A nanobody interface with a mycobacterial TUDOR domain-containing protein

A glutamate on a β-strand was the most distinctive residue of the site: the starting nanobody met it with backbone hydrogen bonds, side-chain packing and a salt bridge. The target was the hypervirulence associated protein TUDOR domain-containing protein from Mycobacteriaceae, of which the sequence used may represent a single domain. Every structure and binding outcome described here was predicted by computation, and none was measured.

Target sequence: MGYRKGDIVTARRRIEGIDVPVVPAGATGTVTTTTLFGSPKRVHFEVSDGWGEKSFQVRVRRGDVEAPGAR

Starting nanobody: QVQLVESGGGMVQPGGSLRLSCAASGFTVSNYVLSWVRRAPGKGPEWVSTIYRIGGLTNYADSVKGRFTISRDNAKNTLYLQMNSLKPEDTALYYCAAYQSTSPPVHWGQGTQVTVSS

In silico complex, binder last:
Amino acid sequence: MGYRKGDIVTARRRIEGIDVPVVPAGATGTVTTTTLFGSPKRVHFEVSDGWGEKSFQVRVRRGDVEAPGAR
Amino acid sequence: QVQLVESGGGMVQPGGSLRLSCAASGFTVSNYVLSWVRRAPGKGPEWVSTIYRIGGLTNYADSVKGRFTISRDNAKNTLYLQMNSLKPEDTALYYCAAYQSTSPPVHWGQGTQVTVSS
């Protein structure tokens, strides 16, 4: 199962990163980089917190995200 | 009754320009992440560009960077793709897509055809 830059994905679980807001399970984002094997490596999310909306990239691991479904 | 409708496609010679529009109804584009995706004949979907809600951040596929510009007009509730220096390999059906971080599914338009040929 190969991912590409620009793919829209959904967080299967909570994702945390350094100096970025927590990504809640169910959040939708866009893949920005992939590994050589086609796994997502970084994903761009926008999330709300109590102080406003944040737009950032976070490193993800295998299984952290899934496609929302084929069109 | 969310709807995205693309327009502005057509036939153009190599080196030419086109501006695609994607008019949204049933939602406000400023609340969505917006993308252009294209499908060339006999090929799968290829991501072209994304504009994020926050900060006006944009990103492009390497194959179009420097030639295409994504933008939106919130007052007209419309997403745009300015395509310059068009090449035959840009020939494709161009779709717009919209998503919110908390509201799957992704919304898609029906597409507008761009044909670049001599």

Residues are numbered sequentially along each chain, without an antibody numbering scheme. In the starting model, R53 and I54 of the binder's CDR2 engaged that glutamate, target E46, while binder Y52 lay against target H44. In CDR3, Y99, S101 and V106 covered a neighbouring surface that included target I8, T28 and T30, and framework W47 rested on target K5 and G6. Each candidate was made by mutating the best binder so far, called the template, and was compared with it.

1. The candidate carrying I54V and P104Q was predicted to bind more weakly than the starting design. In CDR2, I54 had made a backbone hydrogen bond to target E46 and packed against target E46, E53, K54 and S55, whereas P104 in CDR3 had no stable contact. Valine is one carbon smaller than isoleucine, and replacing proline frees the backbone, but the candidate could not be placed reliably, so the cause remained unclear.

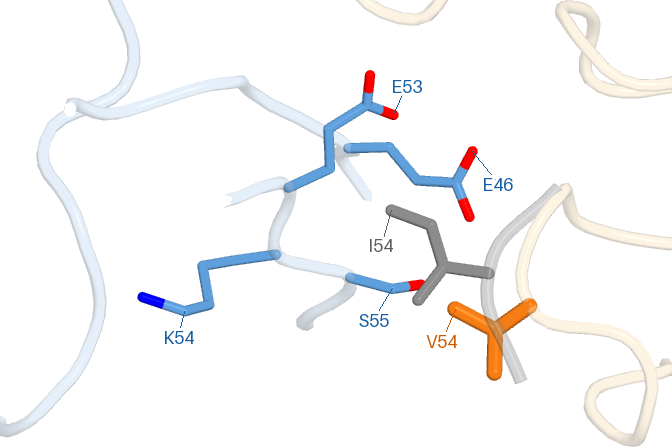
I54V overlaid on the template pose near target E46, E53, K54 and S55, with the old side chain in gray, the new one in orange and target residues in blue. The close-ups each come from a single predicted structure, whose polar contacts are dashed; the description keeps to bonds found in a majority of the models.

2. S101R and P104S, both in CDR3, were together predicted to be deleterious. Binder S101 had formed a main-chain hydrogen bond with the backbone of target T28 and a further bond to the backbone of target E46. No dependable binding mode emerged for the candidate. So close an approach may leave little room for arginine, although the loss of proline could also have contributed.

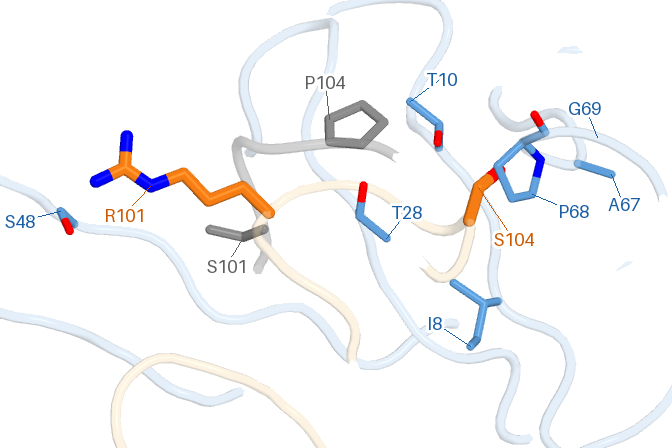
S101R and P104S overlaid on the template pose, with target I8, T10, T28, S48 and P68.

3. Combining V33A in CDR1 with Y99F in CDR3 was predicted to impair binding. V33 had only grazed target T30 and E46, while Y99 had lain across target I8, T28 and G29 and hydrogen-bonded to T30. Phenylalanine retains the ring but lacks the hydroxyl, which suggested a lost polar anchor. The accompanying mutation and the uncertain pose left that inference tentative.

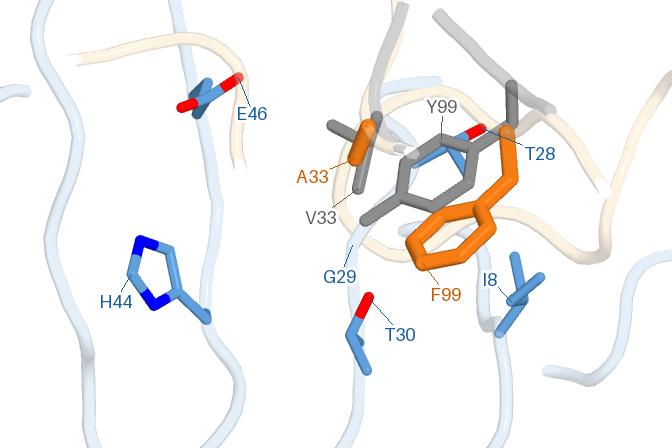
Y99F and V33A overlaid on the template pose, with target I8, T28, G29, T30 and E46.

4. With Y52F and P104Q, the candidate ranked better and became the template. In CDR2, Y52 had packed against target H44 alone, whereas F52 also reached target T30 and E46. Q104 brushed target T10 and T28, where proline had made no lasting contact. Removing the hydroxyl may have let the ring settle more closely on the strands, but the two contributions were not separated.

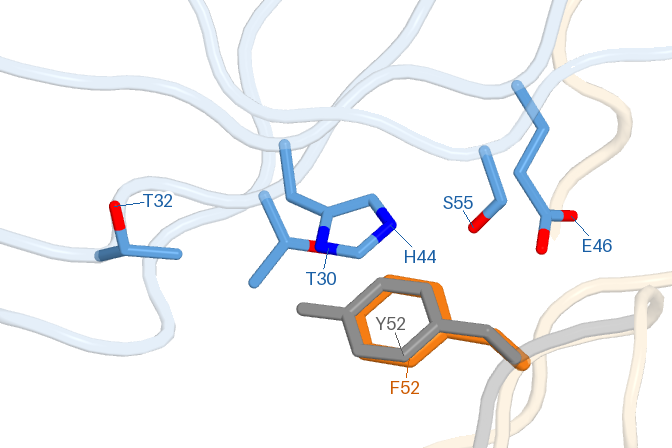
Y52F beside target T30, T32, H44, E46 and S55.

5. The CDR3 mutations Y99I and Q104L were predicted to be strongly deleterious. Isoleucine could reproduce neither the flat ring that Y99 laid over target I8, T28 and G29 nor its hydrogen bond to target T30. Since Q104 had touched the target only lightly, the tyrosine seemed the likelier source of the loss, although no trustworthy complex was available to confirm this.

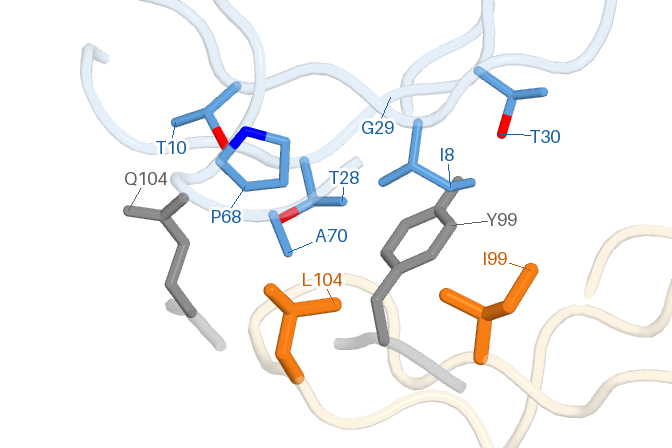
Y99I and Q104L with target I8, T10, T28, G29 and T30.

6. A candidate with G55D and P105T was predicted to bind much more tightly, and both mutations were carried forward. In CDR2, G55 had lacked a steady partner, while D55 hydrogen-bonded to target S55. A carboxylate is a good acceptor for a serine hydroxyl, and this may have outweighed its proximity to the like charge of target E46. Position 105 in CDR3 made no persistent contact before or after, but an effect on loop shape could not be excluded.

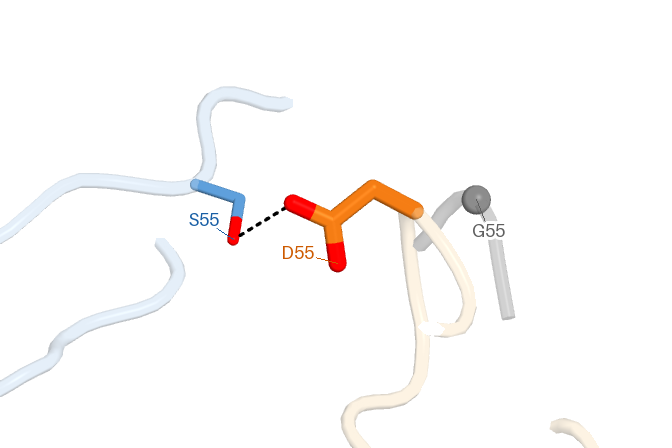
Binder mutation G55D beside target S55.

7. I54V with Q100R was predicted to be neutral, and the template was retained. V54 preserved the backbone hydrogen bond to target E46 and the packing on target E46, E53 and S55, giving up only target K54. In CDR3, R100 skimmed target T28 just as glutamine had. Valine therefore appeared tolerable here, which argued against its smaller size as the sole explanation for candidate 1.

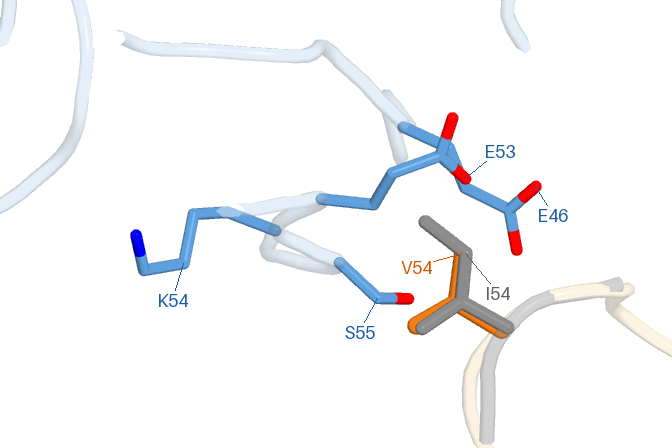
I54V against target E46, E53, K54 and S55.

8. Pairing I54V with T102Y left the ranking about the same, so neither was adopted. V54 behaved as before. In CDR3, where T102 had had no regular partner, Y102 packed against target P24 and V47 and hydrogen-bonded to the backbone of target S48. Meanwhile, binder S101 lost the packing on target E46 that it had in the template. Gains and losses may have cancelled, and the added contacts did not by themselves improve the prediction.

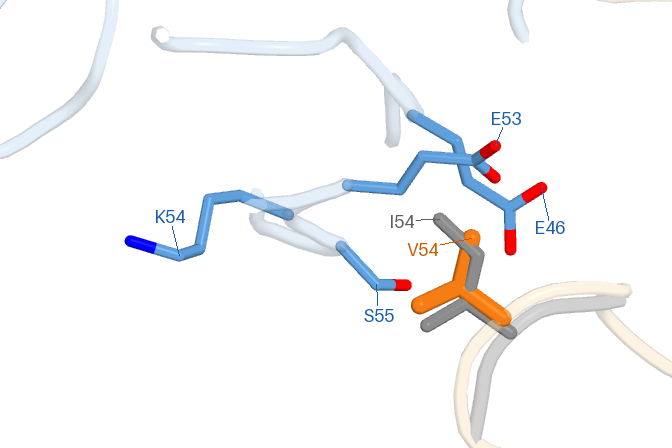
I54V with neighbouring target residues E46, E53, K54 and S55.

9. I54H and Y99M were predicted to impair binding severely. The candidate had no well-defined position on the target. In the template, Y99 hydrogen-bonded to both the backbone and the side chain of target T30, a role that flexible, nonpolar methionine is poorly equipped to fill. Histidine also put a polar ring where aliphatic I54 had fitted against target E46 and E53, so either mutation could have been responsible.

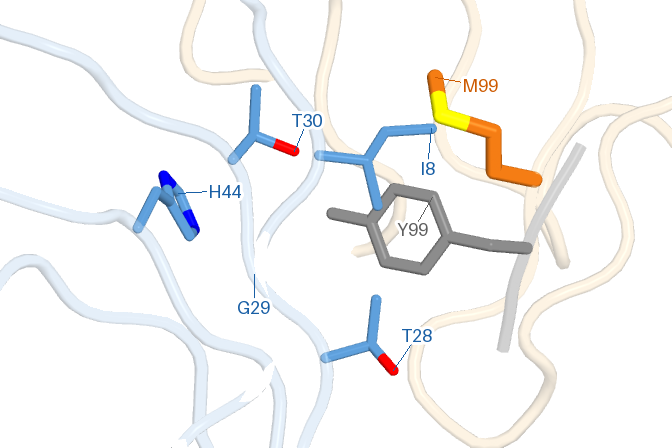
Y99M among target I8, T28, G29, T30 and H44.

10. The candidate bearing Y99E and S101Y ranked far worse. Glutamate would bring a charge to the patch around target I8 and G29 that the ring of Y99 had covered. Tyrosine would add bulk where binder S101 had approached the backbones of target T28 and E46. Both explanations rested on the template, because the candidate's own pose was unreliable.

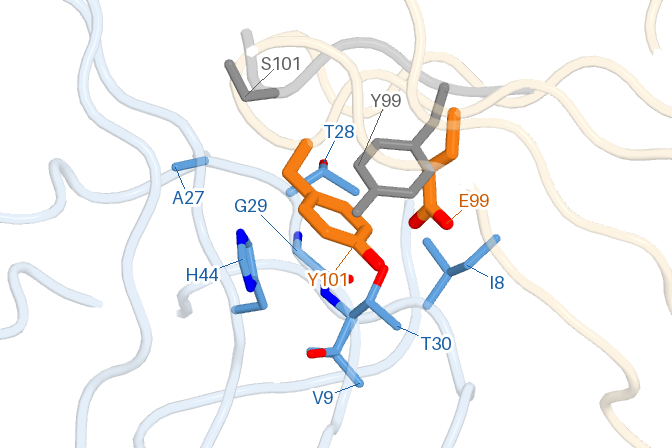
S101Y and Y99E overlaid on the template pose, with target I8, A27, T28, G29 and T30.

11. The triple mutant F52L, I54V and Y99W was predicted to bind far more weakly. No convincing complex was obtained. Leucine removed the ring that lay against target T30 and H44, and tryptophan, although aromatic, is larger than tyrosine and has no hydroxyl to offer target T30. As valine had been tolerated at binder position 54, the other two mutations were the more probable causes.

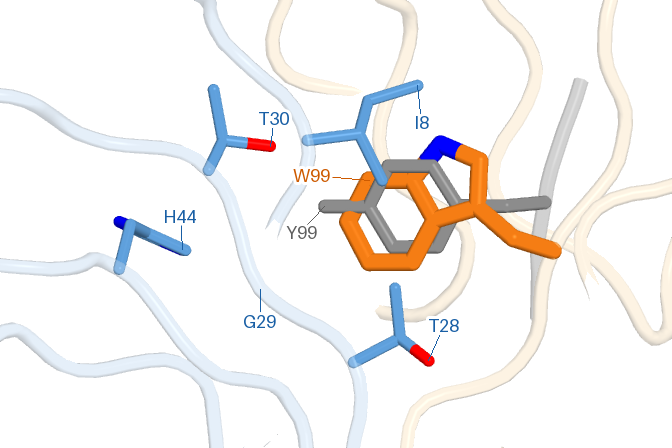
Y99W with target I8, T28, G29, T30 and H44.

12. V33Y together with I54R was predicted to be highly deleterious. Both original residues had lain near target E46, V33 touching it lightly and I54 packing against it. Arginine might seem suited to target E46 and E53, but binder R53 already paired with this acidic patch. Two larger side chains may have crowded the region, although the model was too uncertain to show it.

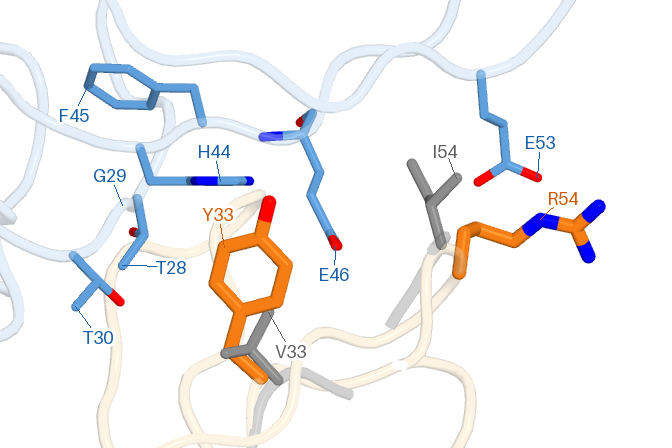
I54R and V33Y overlaid on the template pose, with target T30, H44, E46 and E53.

13. With I54W and L57H in CDR2, the candidate ranked much worse. L57 had made only glancing contact with target H44, whereas I54 had been seated among target E46, E53, K54 and S55. A bulky indole might displace the loop and break its backbone hydrogen bond to target E46. No reliable pose tested this idea, but it agreed with the histidine and arginine candidates at binder position 54.

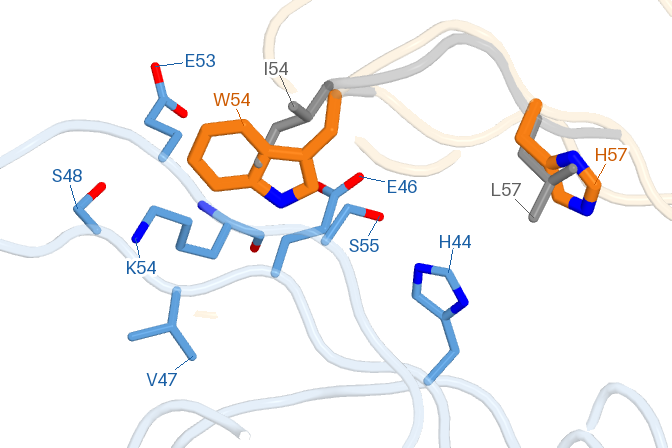
I54W and L57H overlaid on the template pose, with target H44, E46, E53, K54 and S55.

14. L57S and Q100R were predicted to be beneficial and passed into the template. Like the residues they replaced, S57 only grazed target H44 and R100 only grazed target T28. Elsewhere, framework Y60 gained a backbone hydrogen bond to target K5, while binder D55 lost its bond to target S55. The binder may have shifted slightly, but contacts at the mutated positions did not explain the gain.

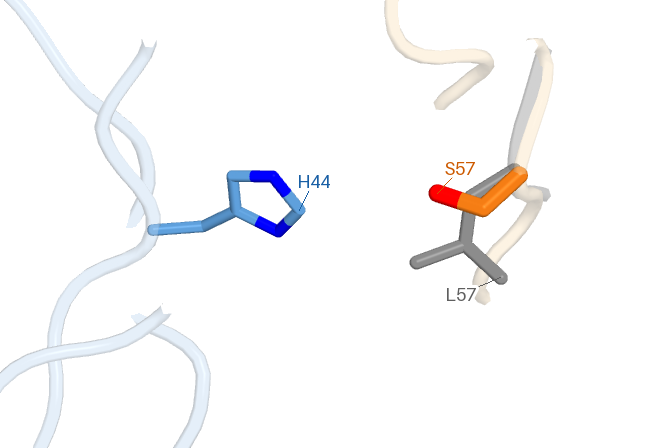
L57S beside target H44.

15. The combination of V29F, I54V and T102Y was predicted to improve binding, and all three were kept. Position 29 in CDR1 had no stable target contact in either form. V54 held its backbone bond to target E46, and Y102 again laid its ring on nonpolar target P24 and V47 while bonding to the backbone of target S48. Binder F52 regained packing on target E46 as S101 lost it, and binder D55 packed against target S55 and recovered its hydrogen bond. Because I54V with T102Y had been neutral in candidate 8, the benefit may have depended on an indirect effect of F29 or on the altered template.

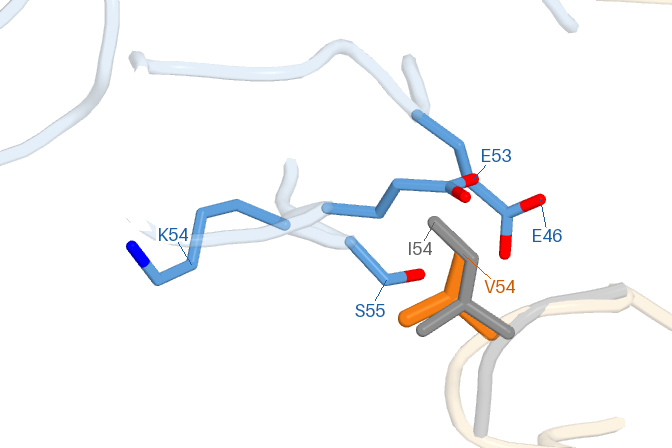
I54V alongside target E46, E53, K54 and S55.

16. Introducing F52K, R100N and Q104H was predicted to impair binding greatly. Lysine replaced a ring that had packed against target T30, H44 and E46 with a flexible, charged chain. R100 had been peripheral, but Q104 by now rested on target T10 and G26 and hydrogen-bonded to the G26 backbone. The candidate could not be positioned with confidence, and disruption at binder position 52 or 104 was a plausible cause.

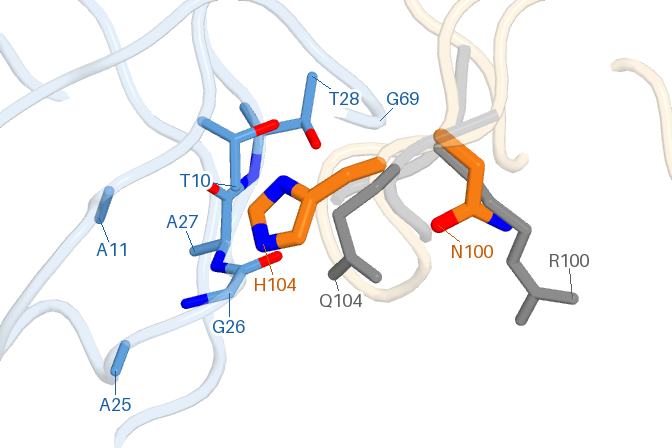
Q104H and R100N overlaid on the template pose, with target T10, G26, A27 and T28.

17. D55S, Y99L and V106I gave a candidate that ranked far worse. Leucine could not supply the hydrogen bonds from Y99 to target T30, and D55S removed the carboxylate beside target S55. Isoleucine also enlarged the CDR3 side chain that had fitted against target I8 and P68. Without a credible pose the effects could not be apportioned, although the result resembled the other replacements of Y99.

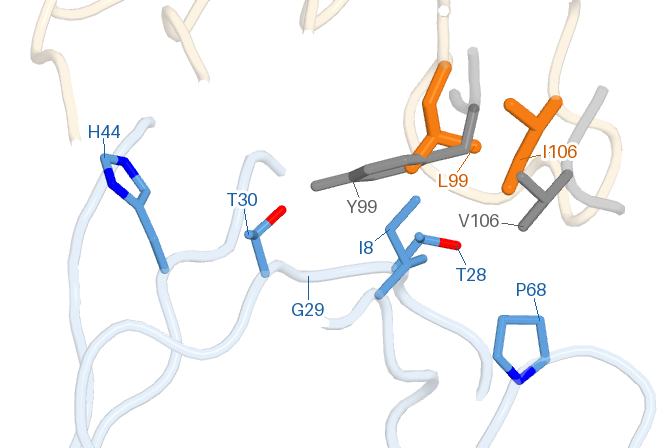
Y99L and V106I with target I8, T28, G29, T30 and P68.

18. The candidate with V33L and V106A was predicted to bind much more weakly. Alanine would shrink the hydrophobic contact that V106 had made with target I8 and P68, while leucine would add bulk where V33 had just reached target T30 and E46. Lost packing and crowding were both possible, and the modelled complex was too poorly defined to distinguish them.

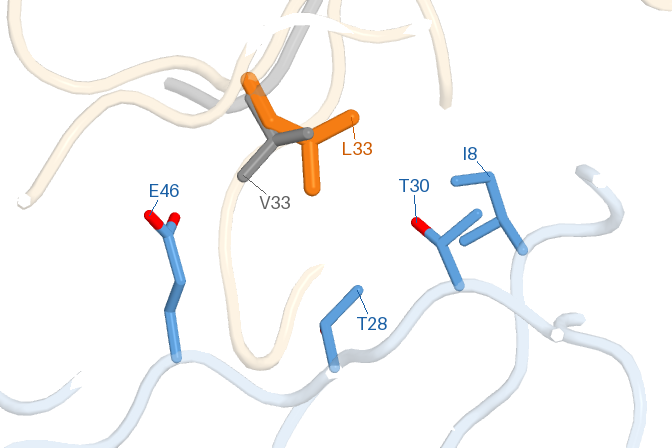
V33L near target I8, T28, T30 and E46.

The best design overall was candidate 15, which carried V29F, Y52F, I54V, G55D, L57S, Q100R, T102Y, P104Q and P105T. It ranked far better than the starting nanobody, and its interface was predicted with confidence.

Final sequence: QVQLVESGGGMVQPGGSLRLSCAASGFTFSNYVLSWVRRAPGKGPEWVSTIFRVDGSTNYADSVKGRFTISRDNAKNTLYLQMNSLKPEDTALYYCAAYRSYSQTVHWGQGTQVTVSS

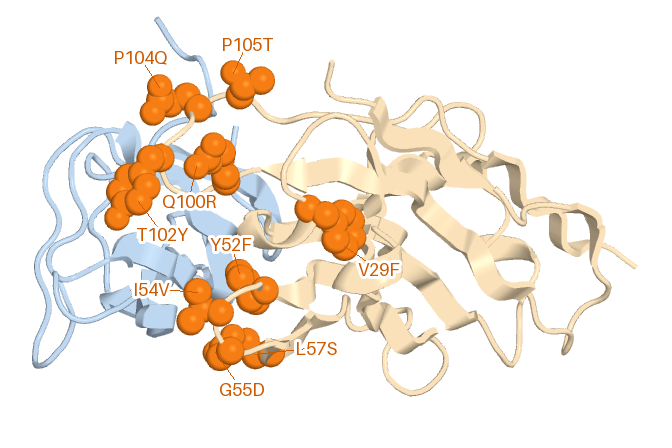
The whole final complex, with the target in pale blue, the binder in pale orange and side chains that differ from the start as orange spheres.

Taken together, the predictions favoured a binder that held the strands around target E46 with CDR2 and the surface around target I8, T28 and T30 with CDR3, supported by framework W47 and Y60 at target K5. In CDR2, they favoured phenylalanine at 52, a compact branched residue (isoleucine or valine) at 54, and aspartate at 55 to bond with target S55, this last having arrived with P105T in the largest gain. Binder R53, which was never varied, supplied a backbone bond to target E46 and a salt bridge to target E53.

In CDR3, the favoured arrangement had tyrosine at 99 for both ring packing and hydrogen bonding, a small serine at 101 against the target backbone, and valine at 106 on target I8 and P68. Binder Y102 and Q104 extended the interface, although neither was shown to help alone. The predictions disfavoured every candidate that replaced Y99, removed the ring at 52, put a large residue at 54 or 101, or changed the valine at 33 or 106. Since mutations were always introduced in combination, these preferences at individual positions remain inferences.